# Mutating a two-helix minibinder against a rhodanese domain protein

The starting design is a 68-residue minibinder made of two helices joined by a loop, and both helices lie against the target, a rhodanese domain-containing protein from Acidobacteriota.

Target sequence: MSLIKSSTMCALLWITMVMTARSVLSQATSEAPKPPEFERITAEELKAKIARNEPVTILDVRSGDVYSRSDSKIRGAMFVRYRRLESRLAVPPLKDLPRSAEVVTYCSCPDEATSGRAAQVLLAAGFKRVRALKGGWLAWLDAGGQVEFKPRGQD

Starting binder sequence: DFEIRREIRRIRRRELRELAAMIREYLEERHEHHHHYSEEEMRRVIFRMIRHALRRLIYRIRRLIEQQ

Co-folded model of the target and the binder:
């Protein structure tokens, strides 16, 4: 009779330990809301779209420091600071941009960190066709993409 | 010519300031969001930034000379 009680207590301890481990693991993996996934576009594909005069809205989300010191941007790009993107969506011209419009975001970083976050903001706002430029500004330059010259700020 | 040399120094200063801003932004983003970048990858990215800054510098100097 004591061996049966001891075996039952071990089984309960094992089940409790397994259930606790599963609960902790599940909570650790599922507690944070997952941001919307975004797709990437290559510099070569974006070059082809521009060459065909396909309508595409290009958002330059480089930091204000980098943008103001730069004398160039992707041809036709509109500068929108990432931290201002949500508020800029509430006023023209972005307010009036159809949510079916194709939008490409780009930043300086080759891993699309800021432009990926910008893409997520646009997707959450209802834009249907949003991609971040793969490899960012440097990939555009490496591919020989068309640039537009702009005045430097603060000089 | 003295005025041309002054303008070349101004162009160089502006390109170096842009390059420094790009490198700073890259390192800050890497530190903030990524802990596992290899030093080789970092060197490769910084070399690409320097290469493009040099190409822009040469282009601007050529344009300056052509306008004289």
């Amino acid at each position: 009779m004591s061996l049966i009680k001891s075996s039952t207590m071990c089984a309960l301890l094992w089940i409790t330990m397994v259930m606790t481990a599963r609960s902790v693991l599940s909570q650790a993996t599922s507690e944070a809301p997952k941001p919307p996934e975004f797709e990437r576009i290559t510099a070569e594909e974006l070059k082809a779209k521009i060459a065909r005069n396909e309508p595409v809205t290009i958002l330059d989300v480089r930091s204000g420091d980098v943008y103001s010191r730069s004398d160039s941007k992707i041809r036709g790009a509109m500068f929108v600071r990432y931290r201002r993107l949500e508020s800029r969506l509430a006023v023209p011209p972005l307010k009036d941009l159809p949510r079916s419009a194709e939008v490409v975001t780009y930043c300086s970083c080759p891993d699309e960190a800021t432009s990926g976050r910008a893409a997520q903001v646009l997707l959450a706002a209802g834009f249907k066709r949003v991609r971040a430029l793969k490899g960012g500004w440097l990939a555009w330059l490496d591919a020989g993409g068309q640039v537009e010259f702009k005045p430097r700020g603060q000089d | 010519d003295f005025e041309i040399r002054r303008e070349i120094r101004r162009i160089r200063r502006r390109e170096l300031r842009e390059l420094a801003a790009m490198i700073r932004e890259y390192l800050e983003e890497r530190h903030e969001h990524h802990h596992h970048y290899s030093e080789e990858e970092m060197r490769r990215v910084i070399f690409r930034m320097i290469r493009h800054a040099l190409r822009r510098l040469i282009y601007r100097i050529r344009r300056l000379i052509e306008q004289q």

The binder's first helix runs from target R152 and D71, past D65 and V66, to T114 and R117. Its second helix rests on target P110 and the helix bearing L138, L141 and D142. All structures and outcomes here come from computation, and none from experiment. Each mutant is built on the running best and compared with it, and mutations always refer to binder positions.

## R48->S

R48, in the second helix, leans on target L138 and forms a salt bridge with D142. Here's the takeaway for R48->S: predicted binding deteriorates.

Serine only grazes L138, and the binder shifts. Binder R55 picks up D142 and R14 picks up D71, but E15 and E18 lose their salt bridges to target R152. Arginine probably suits this spot because it offers a long stem for the leucine and a charged tip for the aspartate. R48 stays.

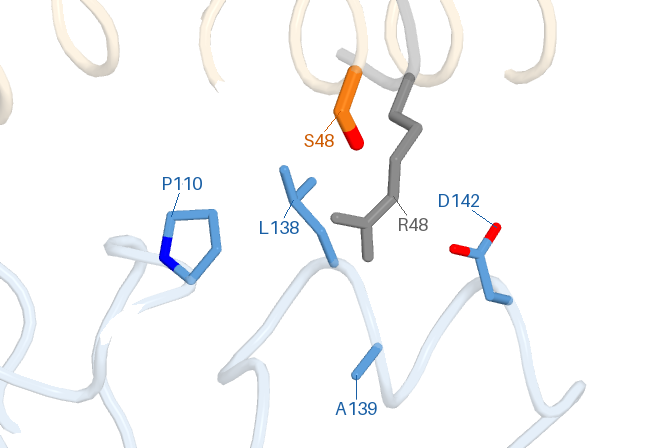
R48->S near target L138 and D142, with the old side chain in gray, the new one in orange and target residues in blue. Dashes in these pictures mark polar contacts in a single prediction; the text follows the consensus of the predictions, so the two can differ.

## R14->D

R14, in the first helix, rests against another arginine, target R152. With R14->D in place, predicted binding rises.

Aspartate keeps that contact and adds a salt bridge to R152. Turning a like-charge pairing into an attraction seems to outweigh the loss of the salt bridge between binder R60 and target D71. This mutant becomes the running best.

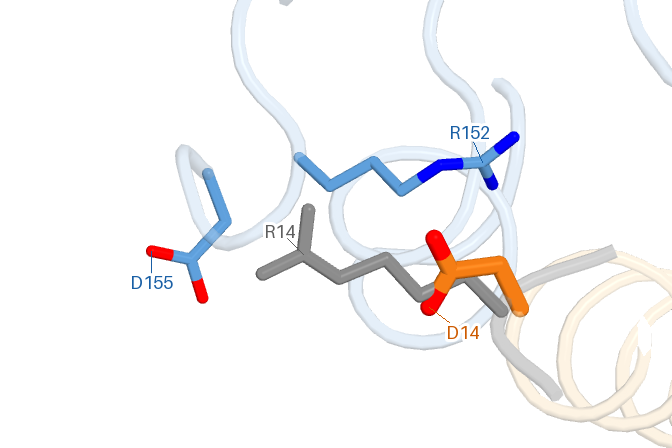
R14->D beside target R152 and D155.

## E25->Y

E25, in the first helix, hydrogen-bonds to target S63 and S108 and touches V66. In silico, E25->Y should not alter affinity for the target appreciably.

Tyrosine lies against S63 and C109 and hydrogen-bonds to T114, while binder E29 loses its packing on C109 and A113. The gains and losses may simply cancel, and the mutation is not kept.

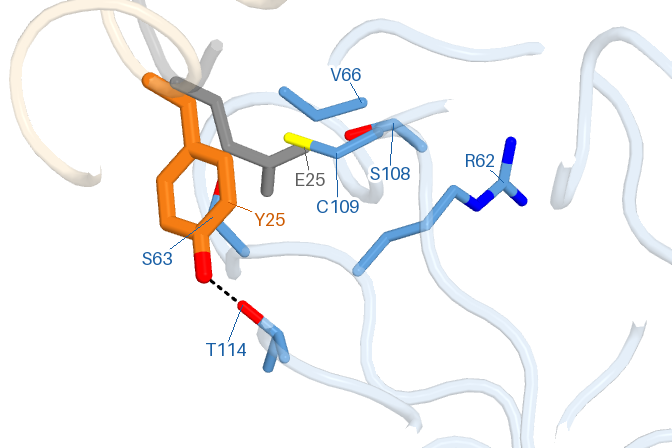
E25->Y among target S63, V66, S108, C109 and T114.

## E18->K + A21->N

E18 touches target R69, hydrogen-bonds to S70 and pairs with R152. A21, a turn along the helix, sits against D65 and V66. In silico, the E18->K + A21->N mutant's affinity declines sharply relative to the running best.

The model no longer places the binder reliably, so there are no new contacts to read. Lysine would bring positive charge between target arginines, and asparagine may crowd a snug site. Either could be responsible, and both are dropped.

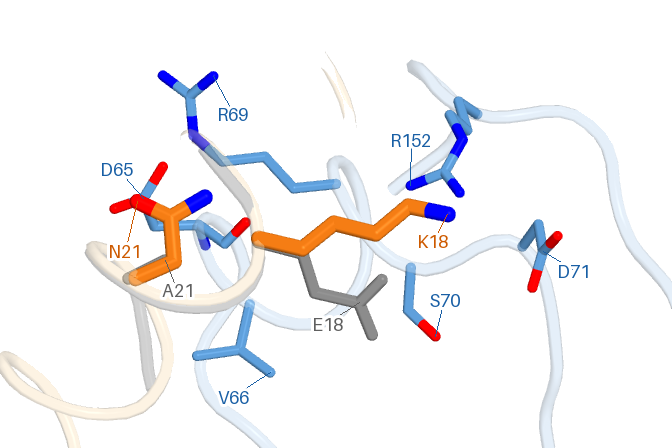
E18->K + A21->N, laid onto the earlier design's pose, near target D65, V66, R69, S70 and R152.

## E25->S + H33->F

E25 still makes its hydrogen bonds to target S63 and S108. H33, near the end of the first helix, lies against R117 and hydrogen-bonds to it. Here's the takeaway for E25->S + H33->F: computed binding improves.

Serine makes only faint contact with S63 and V66. Phenylalanine spreads across target Y82, A113, T114 and R117, with a backbone hydrogen bond to R117, while binder E29 loses its A113 contact and its R117 salt bridge. The ring's broader packing is a plausible source of the gain, though neither mutation is tested alone. Both enter the running best.

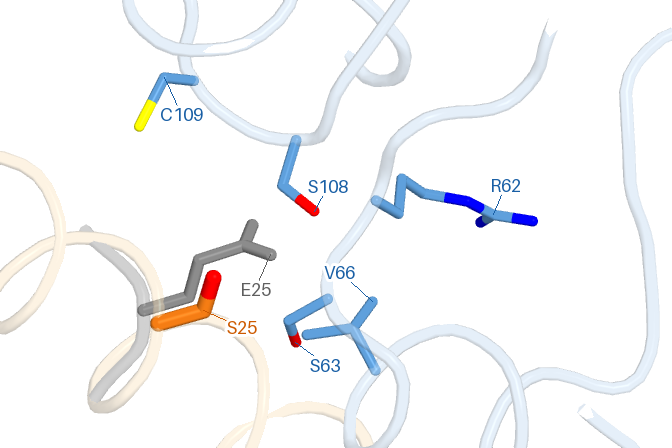
E25->S near target S63, V66 and S108.

## A21->Y + R60->K

A21 nestles against target D65 and V66, while R60, in the second helix, sits near the like-charged R152. With A21->Y + R60->K in place, modelled binding falls.

Tyrosine touches D65, V66 and R69, and lysine forms a salt bridge with D71 while staying near R152. Elsewhere, binder M22 leaves target L138 and F33 leaves Y82. The bulky ring may nudge the helix out of its seat, but the two effects cannot be separated here. The pair is set aside.

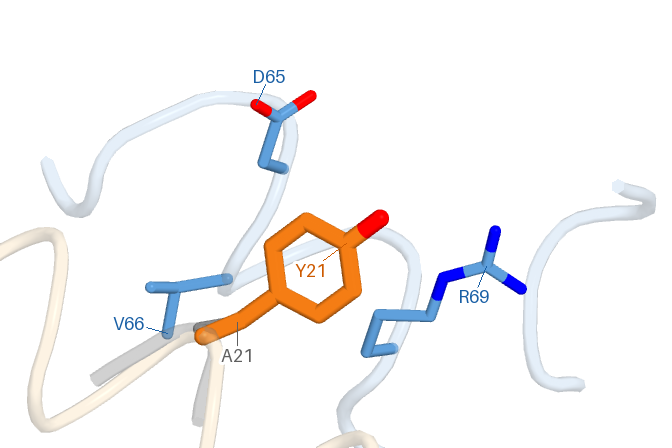
A21->Y against target D65, V66 and R69.

## D14->F + E18->A + E32->D + H52->Q

D14 and E18 both pair with target R152, and E32 pairs with R83. H52, in the second helix, lies on L138, L141 and D142 and hydrogen-bonds to D142. In silico, these four mutations should lower affinity for the target substantially.

F14 turns to R69, S70 and D71, A18 just brushes R69, and D32 makes no lasting contact. Q52 keeps the leucines but loses D142. Binder E15 also lets go of R152, leaving that arginine without its acidic partners. This is a likely contributor, although no single mutation can be blamed, and none is kept.

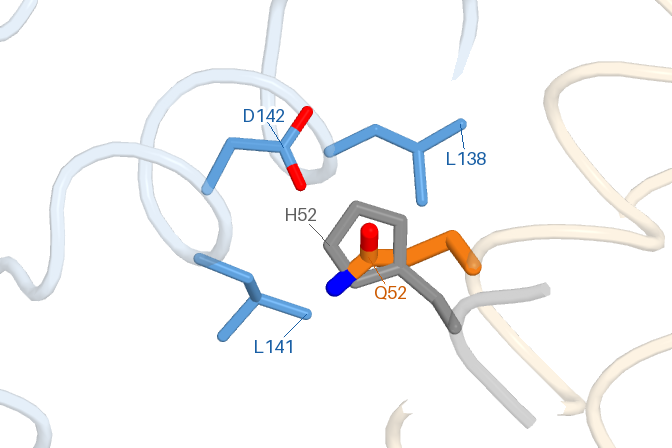
H52->Q beside target L138, L141 and D142.

## S25->P

S25, midway along the helix's binding face, only skims target S63 and V66. In silico, the S25->P mutant's affinity declines steeply relative to the running best.

No dependable binding arrangement emerges. Since glutamate, tyrosine and serine are all accommodated here, the trouble is probably in the backbone: proline cannot donate the hydrogen bond a helix needs and tends to kink it. S25 stays.

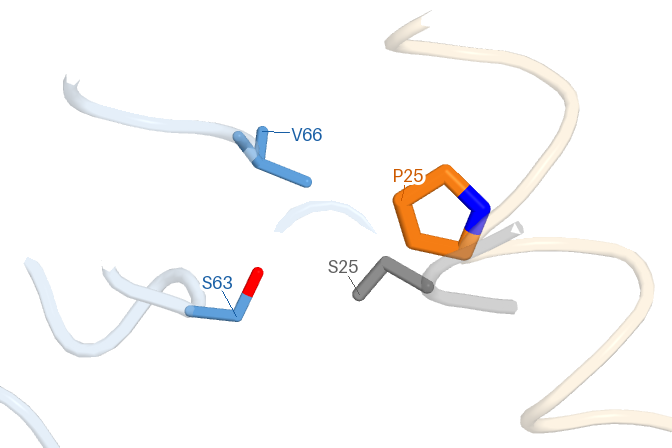
S25->P next to target S63 and V66.

## A21->K

The methyl group of A21 meets target D65 and V66. Here's the takeaway for A21->K: predicted binding deteriorates badly.

The model cannot settle on a position for the binder. Lysine might look like a partner for D65, but it is far longer than alanine and would also lie near target R69. Lack of room would fit the asparagine and tyrosine mutants too, and this time the position is tested alone. Alanine remains.

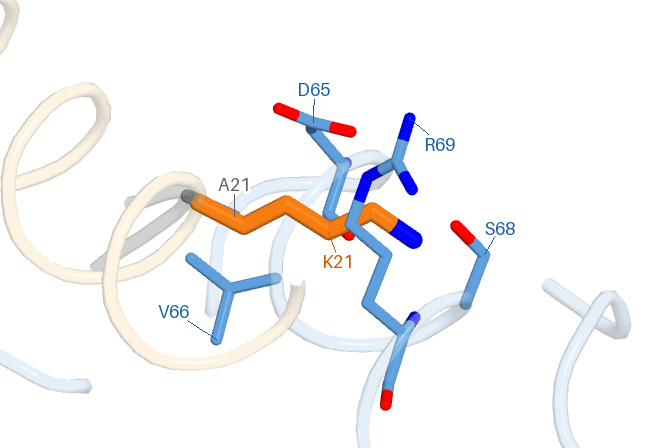
A21->K, laid onto the earlier design's pose, near target D65, V66 and R69.

## H35->E

H35, in the loop between the helices, touches target A113. With H35->E in place, computed binding stays level.

Glutamate trades that contact for a salt bridge with R117. An ion pair on a loop may earn little when water competes for both charges. The running best keeps H35.

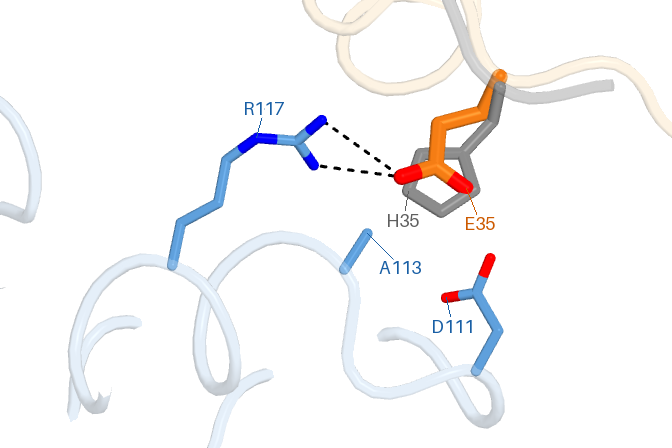
H35->E near target D111, A113 and R117.

## E18->Q

E18 rests on target R69 and S70, with a hydrogen bond to S70 and a salt bridge to R152. In silico, E18->Q should lower affinity for the target.

Glutamine makes a hydrogen bond to R152 but loses the other contacts. Because the two side chains are nearly the same shape, the negative charge is probably what matters, in line with the lysine and alanine mutants. E18 is retained.

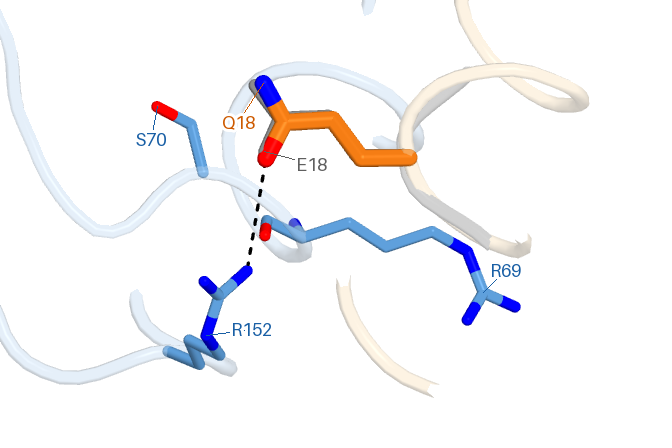
E18->Q, with the old binder laid onto the new pose, near target R69, S70 and R152.

## Q67->A

Q67, at the far end of the second helix, has no consistent contact with the target. In silico, the Q67->A mutant's affinity is on par with the running best.

Alanine has no steady partner either, which fits a position outside the interface. The binder does shift, for reasons the contacts do not reveal. The mutation is not carried forward.

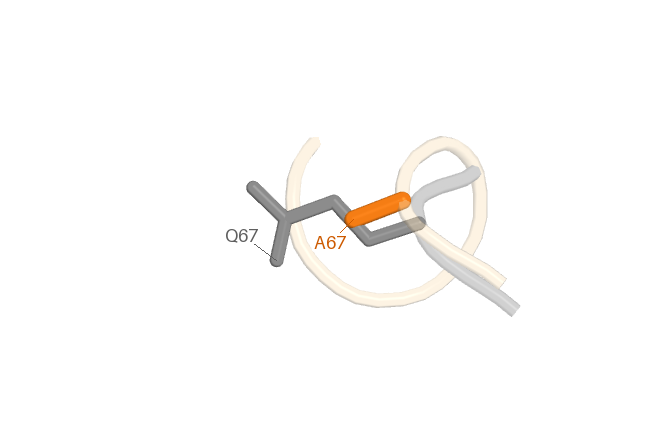
Q67->A, with no target residue close enough to be drawn.

## A21->H + R48->M

A21 faces target D65 and V66, and R48 spans L138 and D142. Here's the takeaway for A21->H + R48->M: expected binding deteriorates severely.

The binder's placement becomes uncertain. Histidine is another larger residue at position 21, and methionine could cover L138 but has no charge to offer D142. Both positions have proved sensitive alone, so either mutation may contribute. Neither is kept.

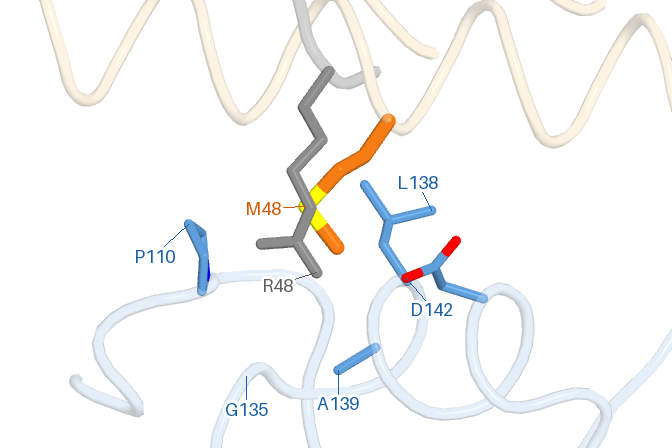
R48->M near target P110, L138 and D142.

## D14->Y

D14 lies against target R152 and forms a salt bridge with it. With D14->Y in place, predicted binding falls.

Tyrosine still touches R152, but the salt bridge is gone and the binder moves. Binder R60 regains target D71, while F33 loses its backbone hydrogen bond to R117. Taken with the arginine and phenylalanine versions, this suggests that position 14 needs negative charge more than bulk. D14 stays.

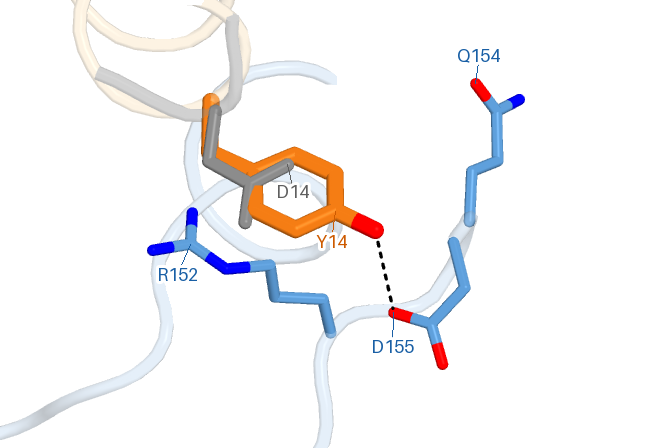
D14->Y beside target R152, Q154 and D155.

## E29->R

E29, in the first helix, sits against target C109 and hydrogen-bonds to T114. In silico, E29->R should lower affinity for the target by a wide margin.

The model finds no convincing way to seat this mutant. Arginine is longer, cannot accept a hydrogen bond as glutamate does, and would bring positive charge toward target R117. Any of these could explain the result, and E29 remains.

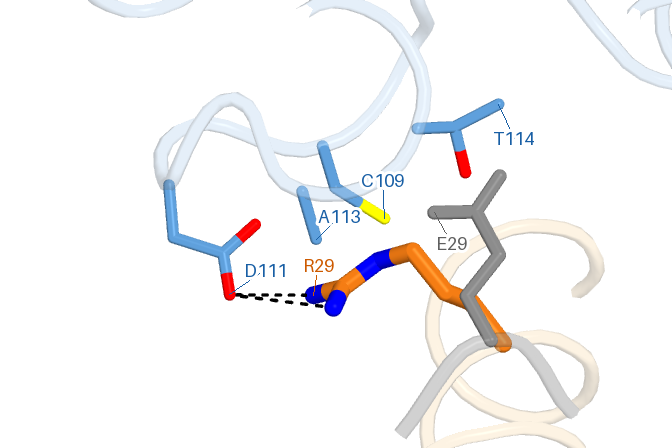
E29->R among target C109, D111, A113 and T114.

## R17->K

R17, in the first helix, rests against the like-charged target R69. In silico, the R17->K mutant's affinity roughly matches that of the running best.

Lysine preserves both the contact and the charge conflict, which probably explains why so little changes. Farther along, binder F33 loses its Y82 contact and its backbone hydrogen bond to R117 without evident cost. The mutation is not adopted.

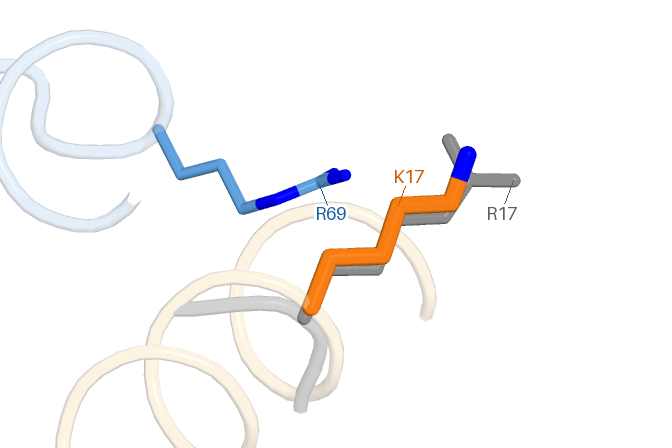
R17->K beside target R69.

## L16->T + R17->L + A20->I + R60->K

L16 and A20, in the first helix, have no regular target partners. R17 lies against target R69, and R60 is close to R152. Here's the takeaway for this set of four: predicted binding improves.

T16 and I20 also stay clear of the target. L17 keeps the contact with R69 without the repulsion, and K60 pairs with D71 while remaining near R152. Both are plausible gains, but neither is isolated, and R60->K also appeared in the weaker mutant with A21->Y. All four are carried forward.

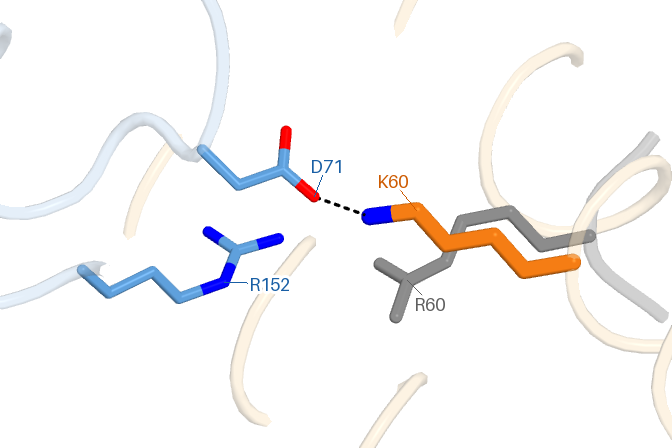
R60->K near target D71 and R152.

## The final design

That last mutant is the overall best, and its predicted binding is far better than the starting design's. It carries R14->D + L16->T + R17->L + A20->I + E25->S + H33->F + R60->K, and its interface is modelled with confidence.

Final binder sequence: DFEIRREIRRIRRDETLELIAMIRSYLEERHEFHHHYSEEEMRRVIFRMIRHALRRLIYKIRRLIEQQ

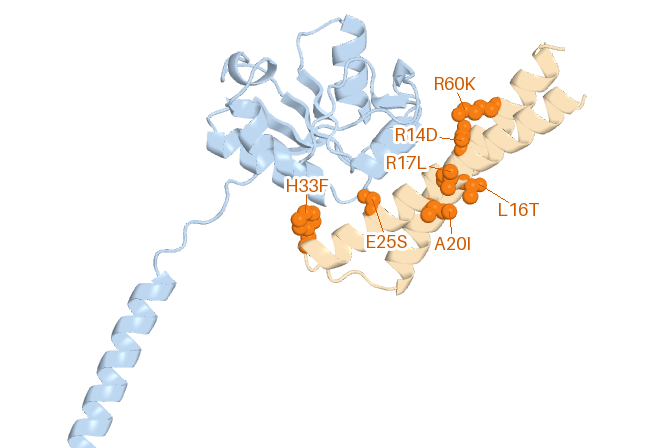
The whole final complex, with the target in pale blue, the binder in pale orange and side chains that differ from the start as orange spheres.

## What this target wants

The predictions favor acidic residues around target R152. Binder D14, E15 and E18 all pair with it, and removing the charge at either 14 or 18 weakens predicted binding. They also favor alanine at 21 against target D65 and V66, glutamate at 29 for C109 and T114, and arginine at 48 for L138 and D142. Binder M22, V45, M49 and H52 supply further packing on target V66, P110 and the L138 helix, though none is tested alone.

With less certainty, since they arrive alongside other mutations, the predictions favor an aromatic ring at 33 over target A113, T114 and R117, a neutral hydrophobic residue at 17 beside R69, and lysine at 60 near D71. Positions 25, 35 and 67 tolerate some substitution.

The changes to avoid, on these predictions, are positive charge at 14, 18 or 29, larger side chains at 21, a short neutral one at 48, and proline at 25 within the helix.